# Reading a minibinder's interface with an Acetobacter type VI secretion-associated protein

The target is a type VI secretion-associated protein from Acetobacter, possibly a single domain of it: MIAPYVGYYGKLPSRGDFLRGGLPDDMNDRLHDWITHQIAGSRERLGDAFEEVWHAAPFWHFTITSGRLSPNCAVTGVWAPSVDKVGRCFPFVLAIVHDPRDVLYRALAPFSDVVRDAIASGKDPDVVDQEITRLCGYPWPSAPPERDIWWLETHSGPQVTLRCALPVDQAFDWLLTTPDRGRGS

The starting binder has 63 residues: MKYFDLDEFSKKFSTFMDVMIALIVKKGRDFDLEEFLSVLKELGYSDEDLKEFEEMYKALGYN

Co-folded model of the target and the binder:
């Protein structure tokens, strides 16, 4: 059993470079390779519509237990469509690495709020680091496990879920094309 | 239904996404459920199948 820890990979509007914090290098590499391949494919399939679709896309929560991101741990996290300082589309992924027998879904909403604020308000990564430290000072709530699942963070309507490890091709496009009825610009 | 199981709905999920991407590329978000289902009807799906696609369309928040 390992103690859970939190990290991130991706881009924020405050910076021009790829941001890393607290995740193992091999997990950062797996995220990078998956994201870059899927964005390239999605741009090809959506053509001129890609940018509008990306900017309207929702935040997702996920749990991946199948070893795709970590051979020995579960990864539960927040996927956020983001941009860098010059507007290039790339996500910001916040991830909790934990024992696959532990379930951490109740922990995500405050972390999702931190990520949403960082993207919407152009916060520096140091602010994200401070908020992560603050949130990790509270107990980790538990809940039933869901193996390899993605779901929408929404305050209204039915819960939308997809059983999938790392979505590729059409499953990746689904993450982008699903409407975000609660998201502002 | 709380979620879609990709293994159980892989063909229907693939069809849903083919039609959805085609409509988005062509019309952006300027289409509705009737238009979406009419494409599926032309592809030969039964009324029973269309009910499943309609449930999926609505559950995902398309209008």
């Amino acid at each position: 059993m390992i103690a859970p820890y939190v990290g991130y990979y991706g881009k924020l509007p405050s910076r021009g470079d790829f941001l890393r914090g607290g995740l193992p290098d091999d997990m950062n590499d797996r995220l990078h390779d998956w994201i870059t391949h899927q964005i390239a494919g999605s741009r090809e399939r959506l053509g001129d519509a890609f940018e509008e679709v990306w900017h309207a896309a929702p935040f997702w929560h996920f749990t991946i237990t199948s070893g795709r991101l970590s051979p020995n741990c579960a990864v539960t996290g927040v996927w956020a469509p983001s941009v860098d300082k010059v507007g290039r589309c790339f996500p910001f992924v916040l991830a909790i690495v934990h024992d696959p027998r532990d379930v951490l879904y109740r922990a995500l909403a405050p972390f999702s709020d931190v990520v949403r604020d960082a993207i919407a308000s152009g916060k520096d990564p140091d602010v994200v680091d401070q908020e992560i430290t603050r949130l990790c000072g509270y107990p980790w709530p538990s809940a039933p496990p869901e193996r390899d699942i993605w779901w929408l963070e929404t305050h209204s309507g039915p819960q939308v879920t997809l059983r999938c490890a790392l979505p590729v091709d059409q499953a990746f496009d689904w993450l982008l094309t699903t409407p975000d009825r609660g998201r502002g610009s | 239904m709380k979620y879609f199981d990709l293994d159980e709905f892989s063909k229907k999920f693939s069809t849903f996404m083919d039609v959805m991407i085609a409509l988005i590329v062509k019309k952006g978000r300027d289409f509705d459920l009737e238009e979406f289902l009419s494409v599926l009807k032309e592809l030969g799906y039964s009324d029973e199948d269309l009910k499943e696609f309609e449930e999926m369309y609505k559950a995902l928040g398309y209008n």

The binder's first strand pairs with the target strand carrying Thr161 to Arg163. Its helices rest against the target helix running from Gln170 to Thr177, and its C-terminal loop reaches target Pro179. All structures and binding outcomes here are computational estimates, and none has been measured.

Each mutant is made from, and compared with, the best design so far, called the template. Mutations are always in the binder.

## Leu6 to Glu and Ser14 to Leu

Together, these mutations greatly weaken predicted affinity, and no reliable complex emerges. Leu6, in the first helix, packed against target Leu162 and Cys164, while loop residue Ser14 hydrogen-bonded to target Gln170. A charge in a greasy spot or the missing hydroxyl could be responsible. The template is unchanged.

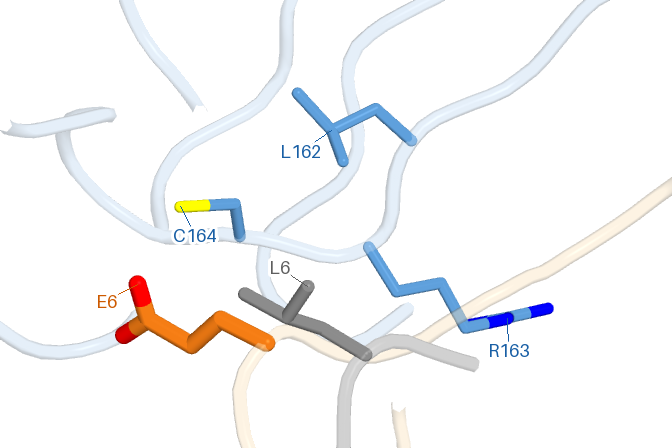
Leu6 to Glu near target Leu162, Arg163 and Cys164, with the old side chain gray, the new one orange and target residues blue. Each close-up shows one of several predicted models, with close polar atoms joined by dashes; only those that persist from model to model count as bonds in the text.

## Met17 to Ile

Owing to Met17 to Ile, the modelled complex weakens. This second-helix residue keeps target Gln170 and Trp174 but loses Asp173, and binder Tyr62 loses its hydrogen bond to target Thr177. A shorter, branched side chain probably fits less well than flexible methionine, so Met17 stays.

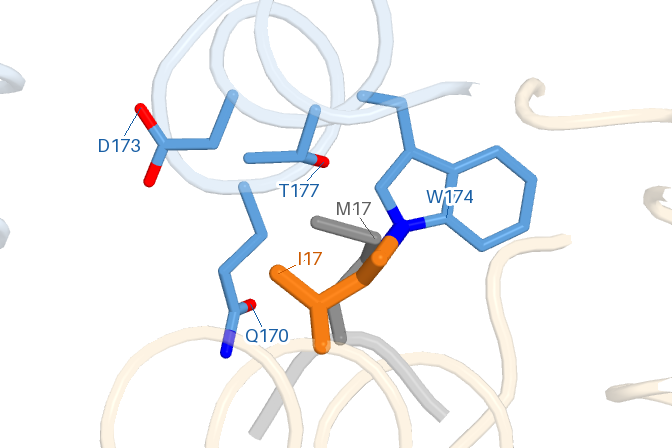
Met17 to Ile beside target Gln170, Asp173, Trp174 and Thr177.

## Lys2 to Tyr and Phe4 to His

If these strand mutations are made, predicted binding is far poorer, with no dependable pose. Both original residues made backbone hydrogen bonds to target Thr161, and Phe4 also to Arg163. The new side chains may unsettle that pairing indirectly. Neither is kept.

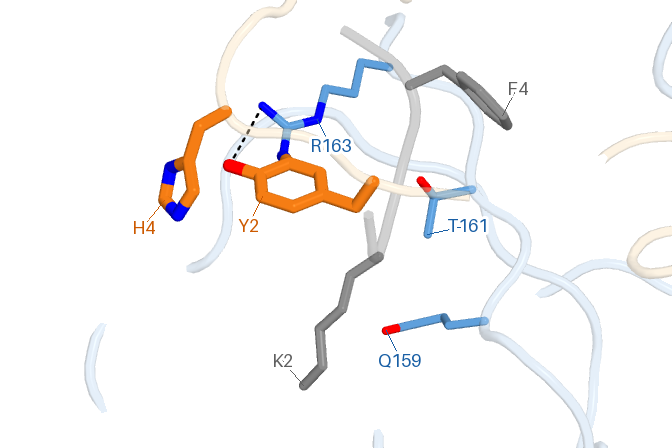
Lys2 to Tyr and Phe4 to His, with target Gln159, Thr161 and Arg163.

## Tyr62 to Phe

The computed effect of Tyr62 to Phe is strongly unfavorable. Without its hydroxyl, this loop residue loses its hydrogen bond to target Thr177 and lies against Trp174 and Pro179. The distant binder strand also loses contacts with target Arg163, suggesting that the disturbance spreads. Tyr62 stays.

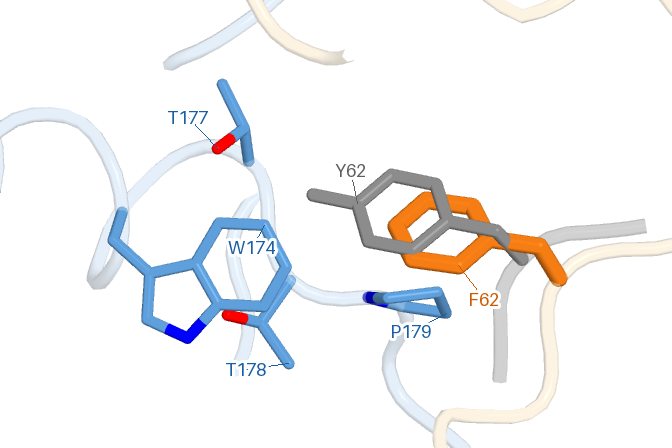
Tyr62 to Phe among target Trp174, Thr177, Thr178 and Pro179.

## Arg29 to Tyr

Once Arg29 becomes Tyr, the design is predicted to bind more tightly. This loop position trades a hydrogen bond to the backbone of target Thr177 for packing against target Val53. In this pose, a ring on a nonpolar patch may be worth more than a flexible arginine's hydrogen bond. This mutant becomes the template.

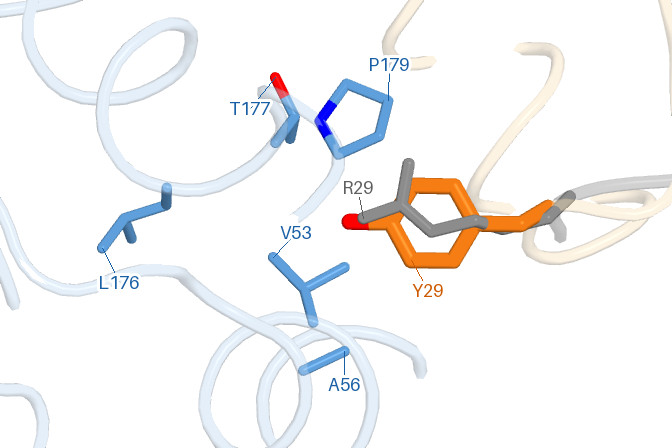
Arg29 to Tyr near target Val53, Ala56 and Thr177.

## Tyr3 to Glu and Tyr62 to Phe

With this pair, the predicted verdict is severe impairment, and the binder cannot be placed reliably. Strand residue Tyr3 lay across target Thr161 and Arg163, and Tyr62 hydrogen-bonded to target Thr177. Both ends of the binder change, so the blame cannot be divided. The template stands.

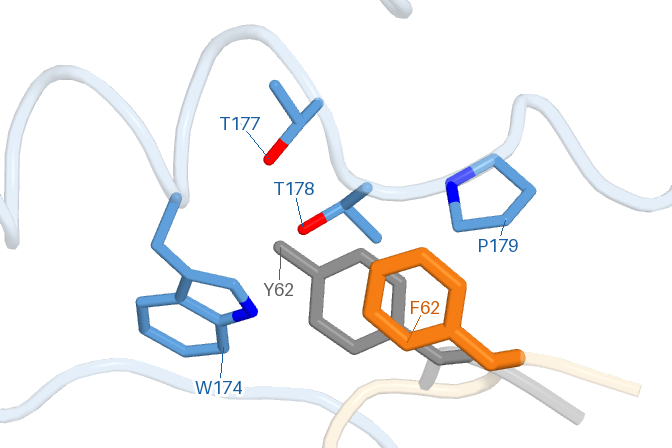
Tyr62 to Phe, laid onto the earlier design's pose, with target Trp174, Thr177 and Pro179.

## Phe4 to Ile and Tyr62 to Phe

These mutations sharply reduce predicted affinity. Ile4 preserves the strand pairing and touches target Trp174, but Phe62 retains only target Pro179, and binder Leu60 loses a backbone hydrogen bond to Trp174. Either mutation could contribute, and both are dropped.

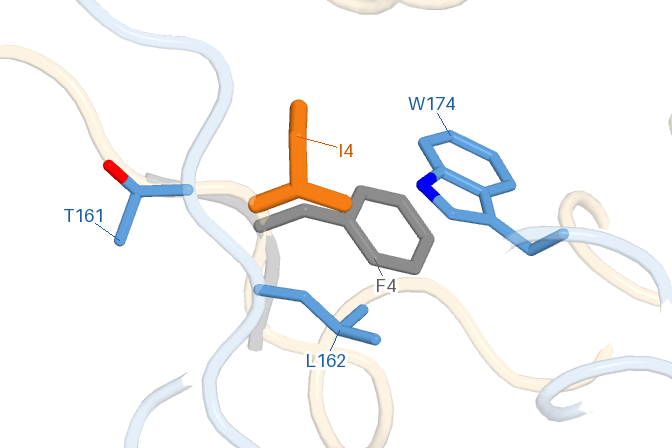
Phe4 to Ile near target Thr161, Leu162 and Trp174.

## Tyr62 to Phe, alongside Tyr29

Owing to Tyr62 to Phe alone, the modelled complex weakens. Tyrosine touched target Trp174, Thr177, Thr178 and Pro179, whereas phenylalanine keeps only Pro179. A wholly nonpolar ring seems to sit poorly here, and Tyr62 stays. The loss is milder than with Ile4 included, hinting that Ile4 carries its own cost.

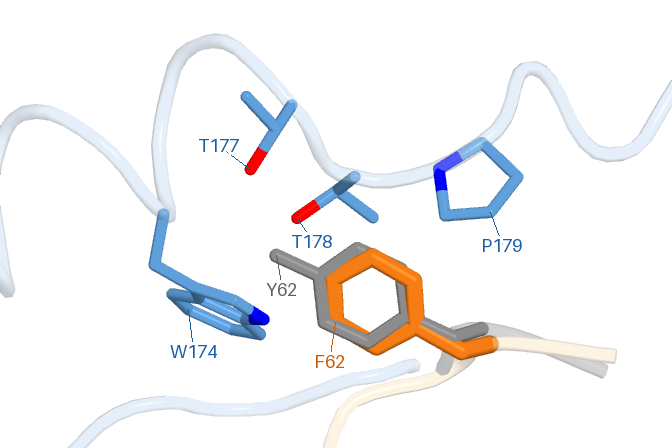
Tyr62 to Phe beside target Trp174, Thr177, Thr178 and Pro179.

## Tyr29 to Glu and Tyr62 to His

If both mutations are made, binding is expected to be better. Glu29 gives up target Val53 and has no lasting partner. His62 packs against target Trp174 and Pro179 without the Thr177 hydrogen bond, so that bond is apparently dispensable.

The pose also shifts. Binder Lys2 gains backbone pairing with target Gln159 and Thr161, and binder Phe4 reaches target Val160, while binder Phe13 and Ser14 lose contacts with target Gln170. Better strand pairing may explain the gain, which belongs to the pair. This mutant becomes the template.

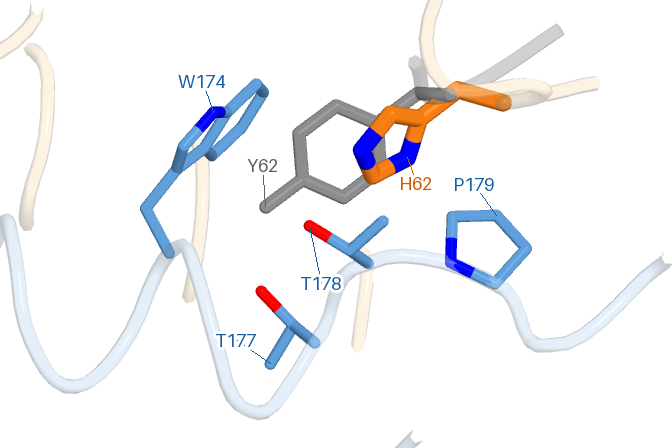
Tyr62 to His with target Trp174, Thr177, Thr178 and Pro179.

## Met1 to Gln and Met20 to Leu

The computed effect of this pair is unfavorable. Position 1 only grazes the target either way. In the second helix, Met20 packed against target Trp174, whereas Leu20 merely brushes target Thr177, and binder Ile21 loses Trp174 too. Poorer coverage of the tryptophan is a plausible but unisolated cause. Both methionines stay.

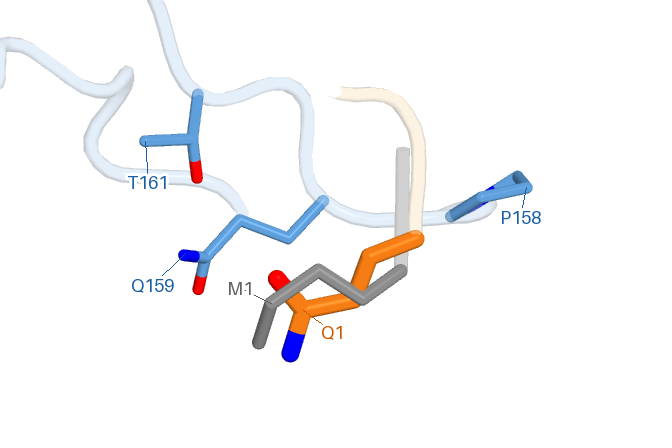
Met1 to Gln near target Pro158, Gln159 and Thr161.

## Val25 to Lys and His62 to Phe

Once these mutations are introduced, predicted binding is far weaker, without a trustworthy pose. Val25, in the second helix, packed against target Val53, an awkward partner for charged lysine. Phenylalanine also removes the polarity of the ring beside target Trp174 and Pro179. Either may matter, and neither is kept.

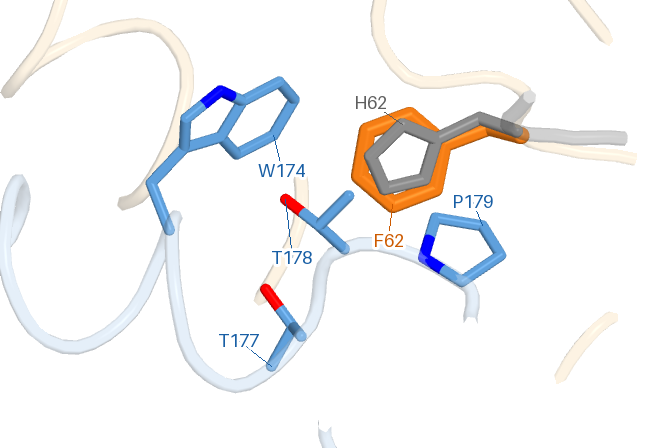
His62 to Phe, laid onto the earlier design's pose, near target Trp174, Thr177 and Pro179.

## Phe4 to Ile

For Phe4 to Ile alone, the predicted verdict is major impairment. Ile4 keeps the same target partners, Val160 through Arg163. However, binder Lys2 loses its pairing with target Gln159, and binder Asp5 loses its salt bridge to target Arg163. The broad ring probably positions the strand in a way isoleucine cannot, so Phe4 stays.

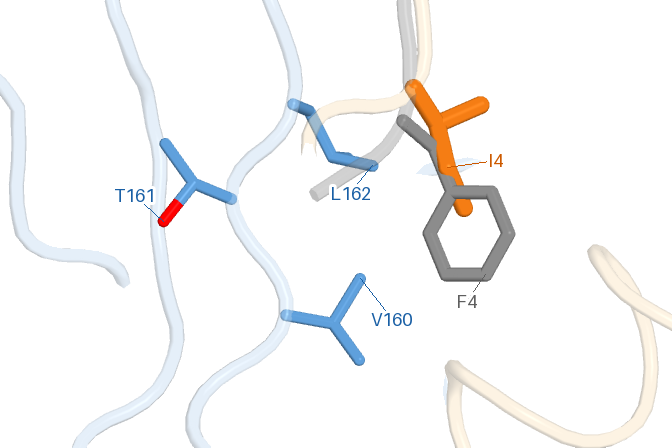
Phe4 to Ile against target Val160, Thr161 and Leu162.

## Phe4 to His and Leu60 to Asp

This pair greatly lowers predicted affinity and yields no credible pose. Phe4 covered target Val160 and Leu162, while Leu60, in the fourth helix, packed against target Val160, Trp174 and Thr178. Burying polar groups on this largely hydrophobic patch is probably costly. The template stands.

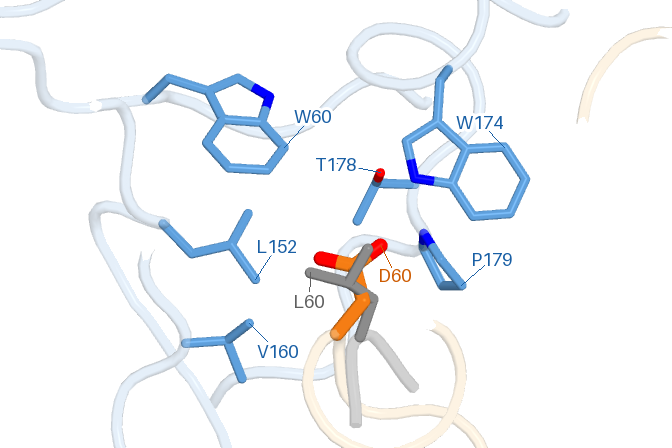
Leu60 to Asp, laid onto the earlier design's pose, near target Val160, Trp174 and Thr178.

## Tyr3 to Glu and His62 to Phe

Owing to these mutations, the modelled complex weakens drastically and has no reliable arrangement. Tyr3 had covered target Thr161 and Arg163, and His62 had met target Trp174 and Pro179. Any attraction between glutamate and the target arginine seems insufficient to rescue the pair, which is discarded.

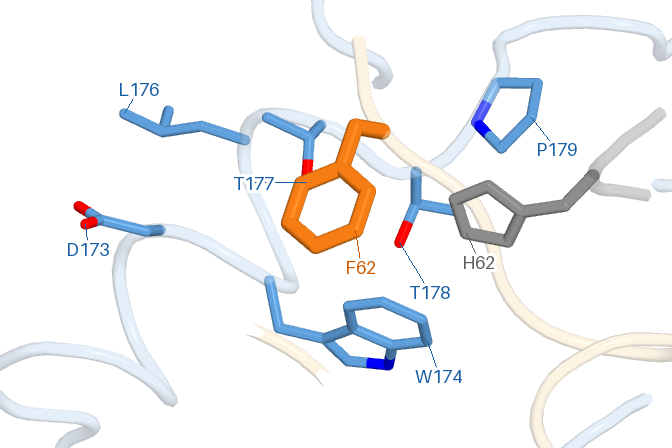
His62 to Phe, laid onto the earlier design's pose, among target Trp174, Thr177, Thr178 and Pro179.

## Glu29 to Tyr

If Glu29 returns to Tyr, binding is expected to be far poorer. Where glutamate had no steady partner, tyrosine packs against target Glu52, Val53 and Ala56 and hydrogen-bonds to the Thr177 backbone. Yet binder Asp5 and Asp7 lose contacts with target Arg163.

Engaging this loop may draw the binder away from its strand pairing. Tyr29 was favored over arginine alongside Tyr62, so its value seems to depend on context. Glu29 stays.

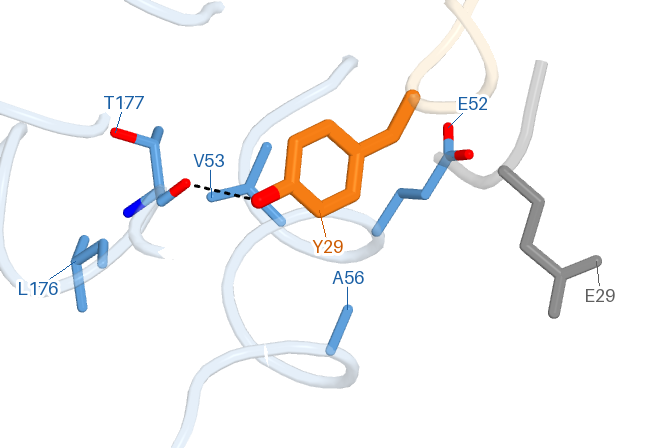
Glu29 to Tyr, with the old binder laid onto the new pose, near target Glu52, Val53, Ala56 and Thr177.

## Leu6 to Ile and Met20 to His

The computed effect of these mutations is strongly unfavorable. His20 still meets target Trp174, but Ile6 loses target Leu162, and the binder strand loses contacts with target Gln159, Val160 and Arg163. Branching next to the backbone at position 6 may displace the strand, though His20 could contribute. Neither is kept.

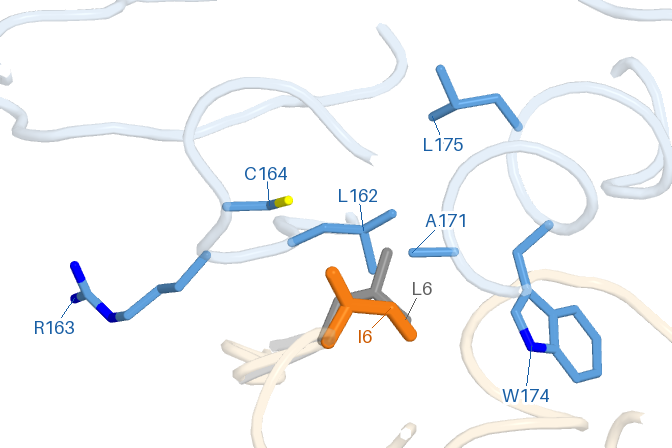
Leu6 to Ile among target Leu162, Cys164, Ala171 and Trp174.

## Tyr3 to Glu and Phe4 to Ile

This pair sharply weakens predicted affinity. Glu3 leaves target Thr161 and forms a salt bridge with target Arg147. Ile4 loses target Val160, and binder Asp7 loses its hold on target Arg163 to Ala165. Ile4 was costly alone, and the new salt bridge does not rescue it. The template stands.

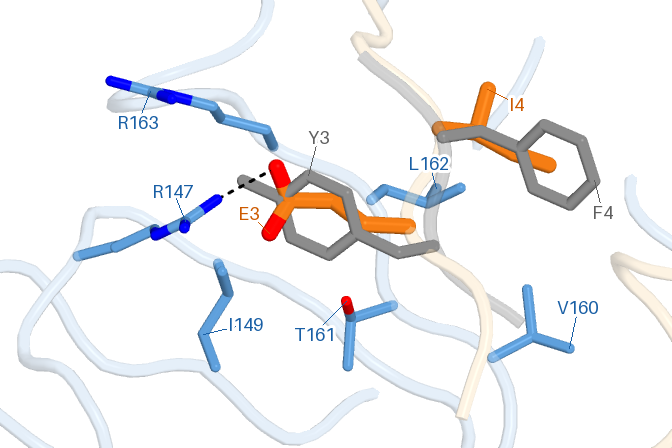
Phe4 to Ile and Tyr3 to Glu, with target Arg147, Val160, Thr161, Leu162 and Arg163.

## The resulting design

The best design differs from the start by Arg29 to Glu and Tyr62 to His. It has a confidently modelled interface and is predicted to bind far better than the starting binder.

Its sequence is: MKYFDLDEFSKKFSTFMDVMIALIVKKGEDFDLEEFLSVLKELGYSDEDLKEFEEMYKALGHN

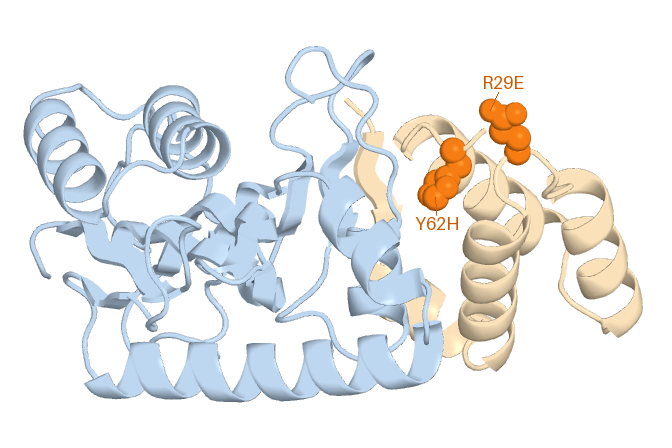
The whole final complex, with the target pale blue, the binder pale orange and side chains that differ from the start as orange spheres.

## What this target wants

The predictions favor a binder whose residues 2 to 7 pair along target Gln159 to Ala165. Aromatic Phe4 on target Val160 and Leu162 is the best-supported side chain there. Binder Tyr3 and Asp5 flank target Arg163, offering a ring and a negative charge.

They also favor hydrophobic packing around target Trp174, supplied by binder Leu6, Met17, Met20, Ile21, Met56 and Leu60, with Val25 on target Val53. Of these, only Met17 is tested alone. At position 62, a ring with a polar group is preferred, and histidine fares best when paired with Glu29, which has no steady target partner.

The models argue against isoleucine at 4 or 17, phenylalanine at 62, and tyrosine at 29 alongside His62. Charges at 3, 6, 25 and 60 also look risky, though they appear only in double mutants. In these predictions, a new local contact is a poor trade when it loosens the paired strands.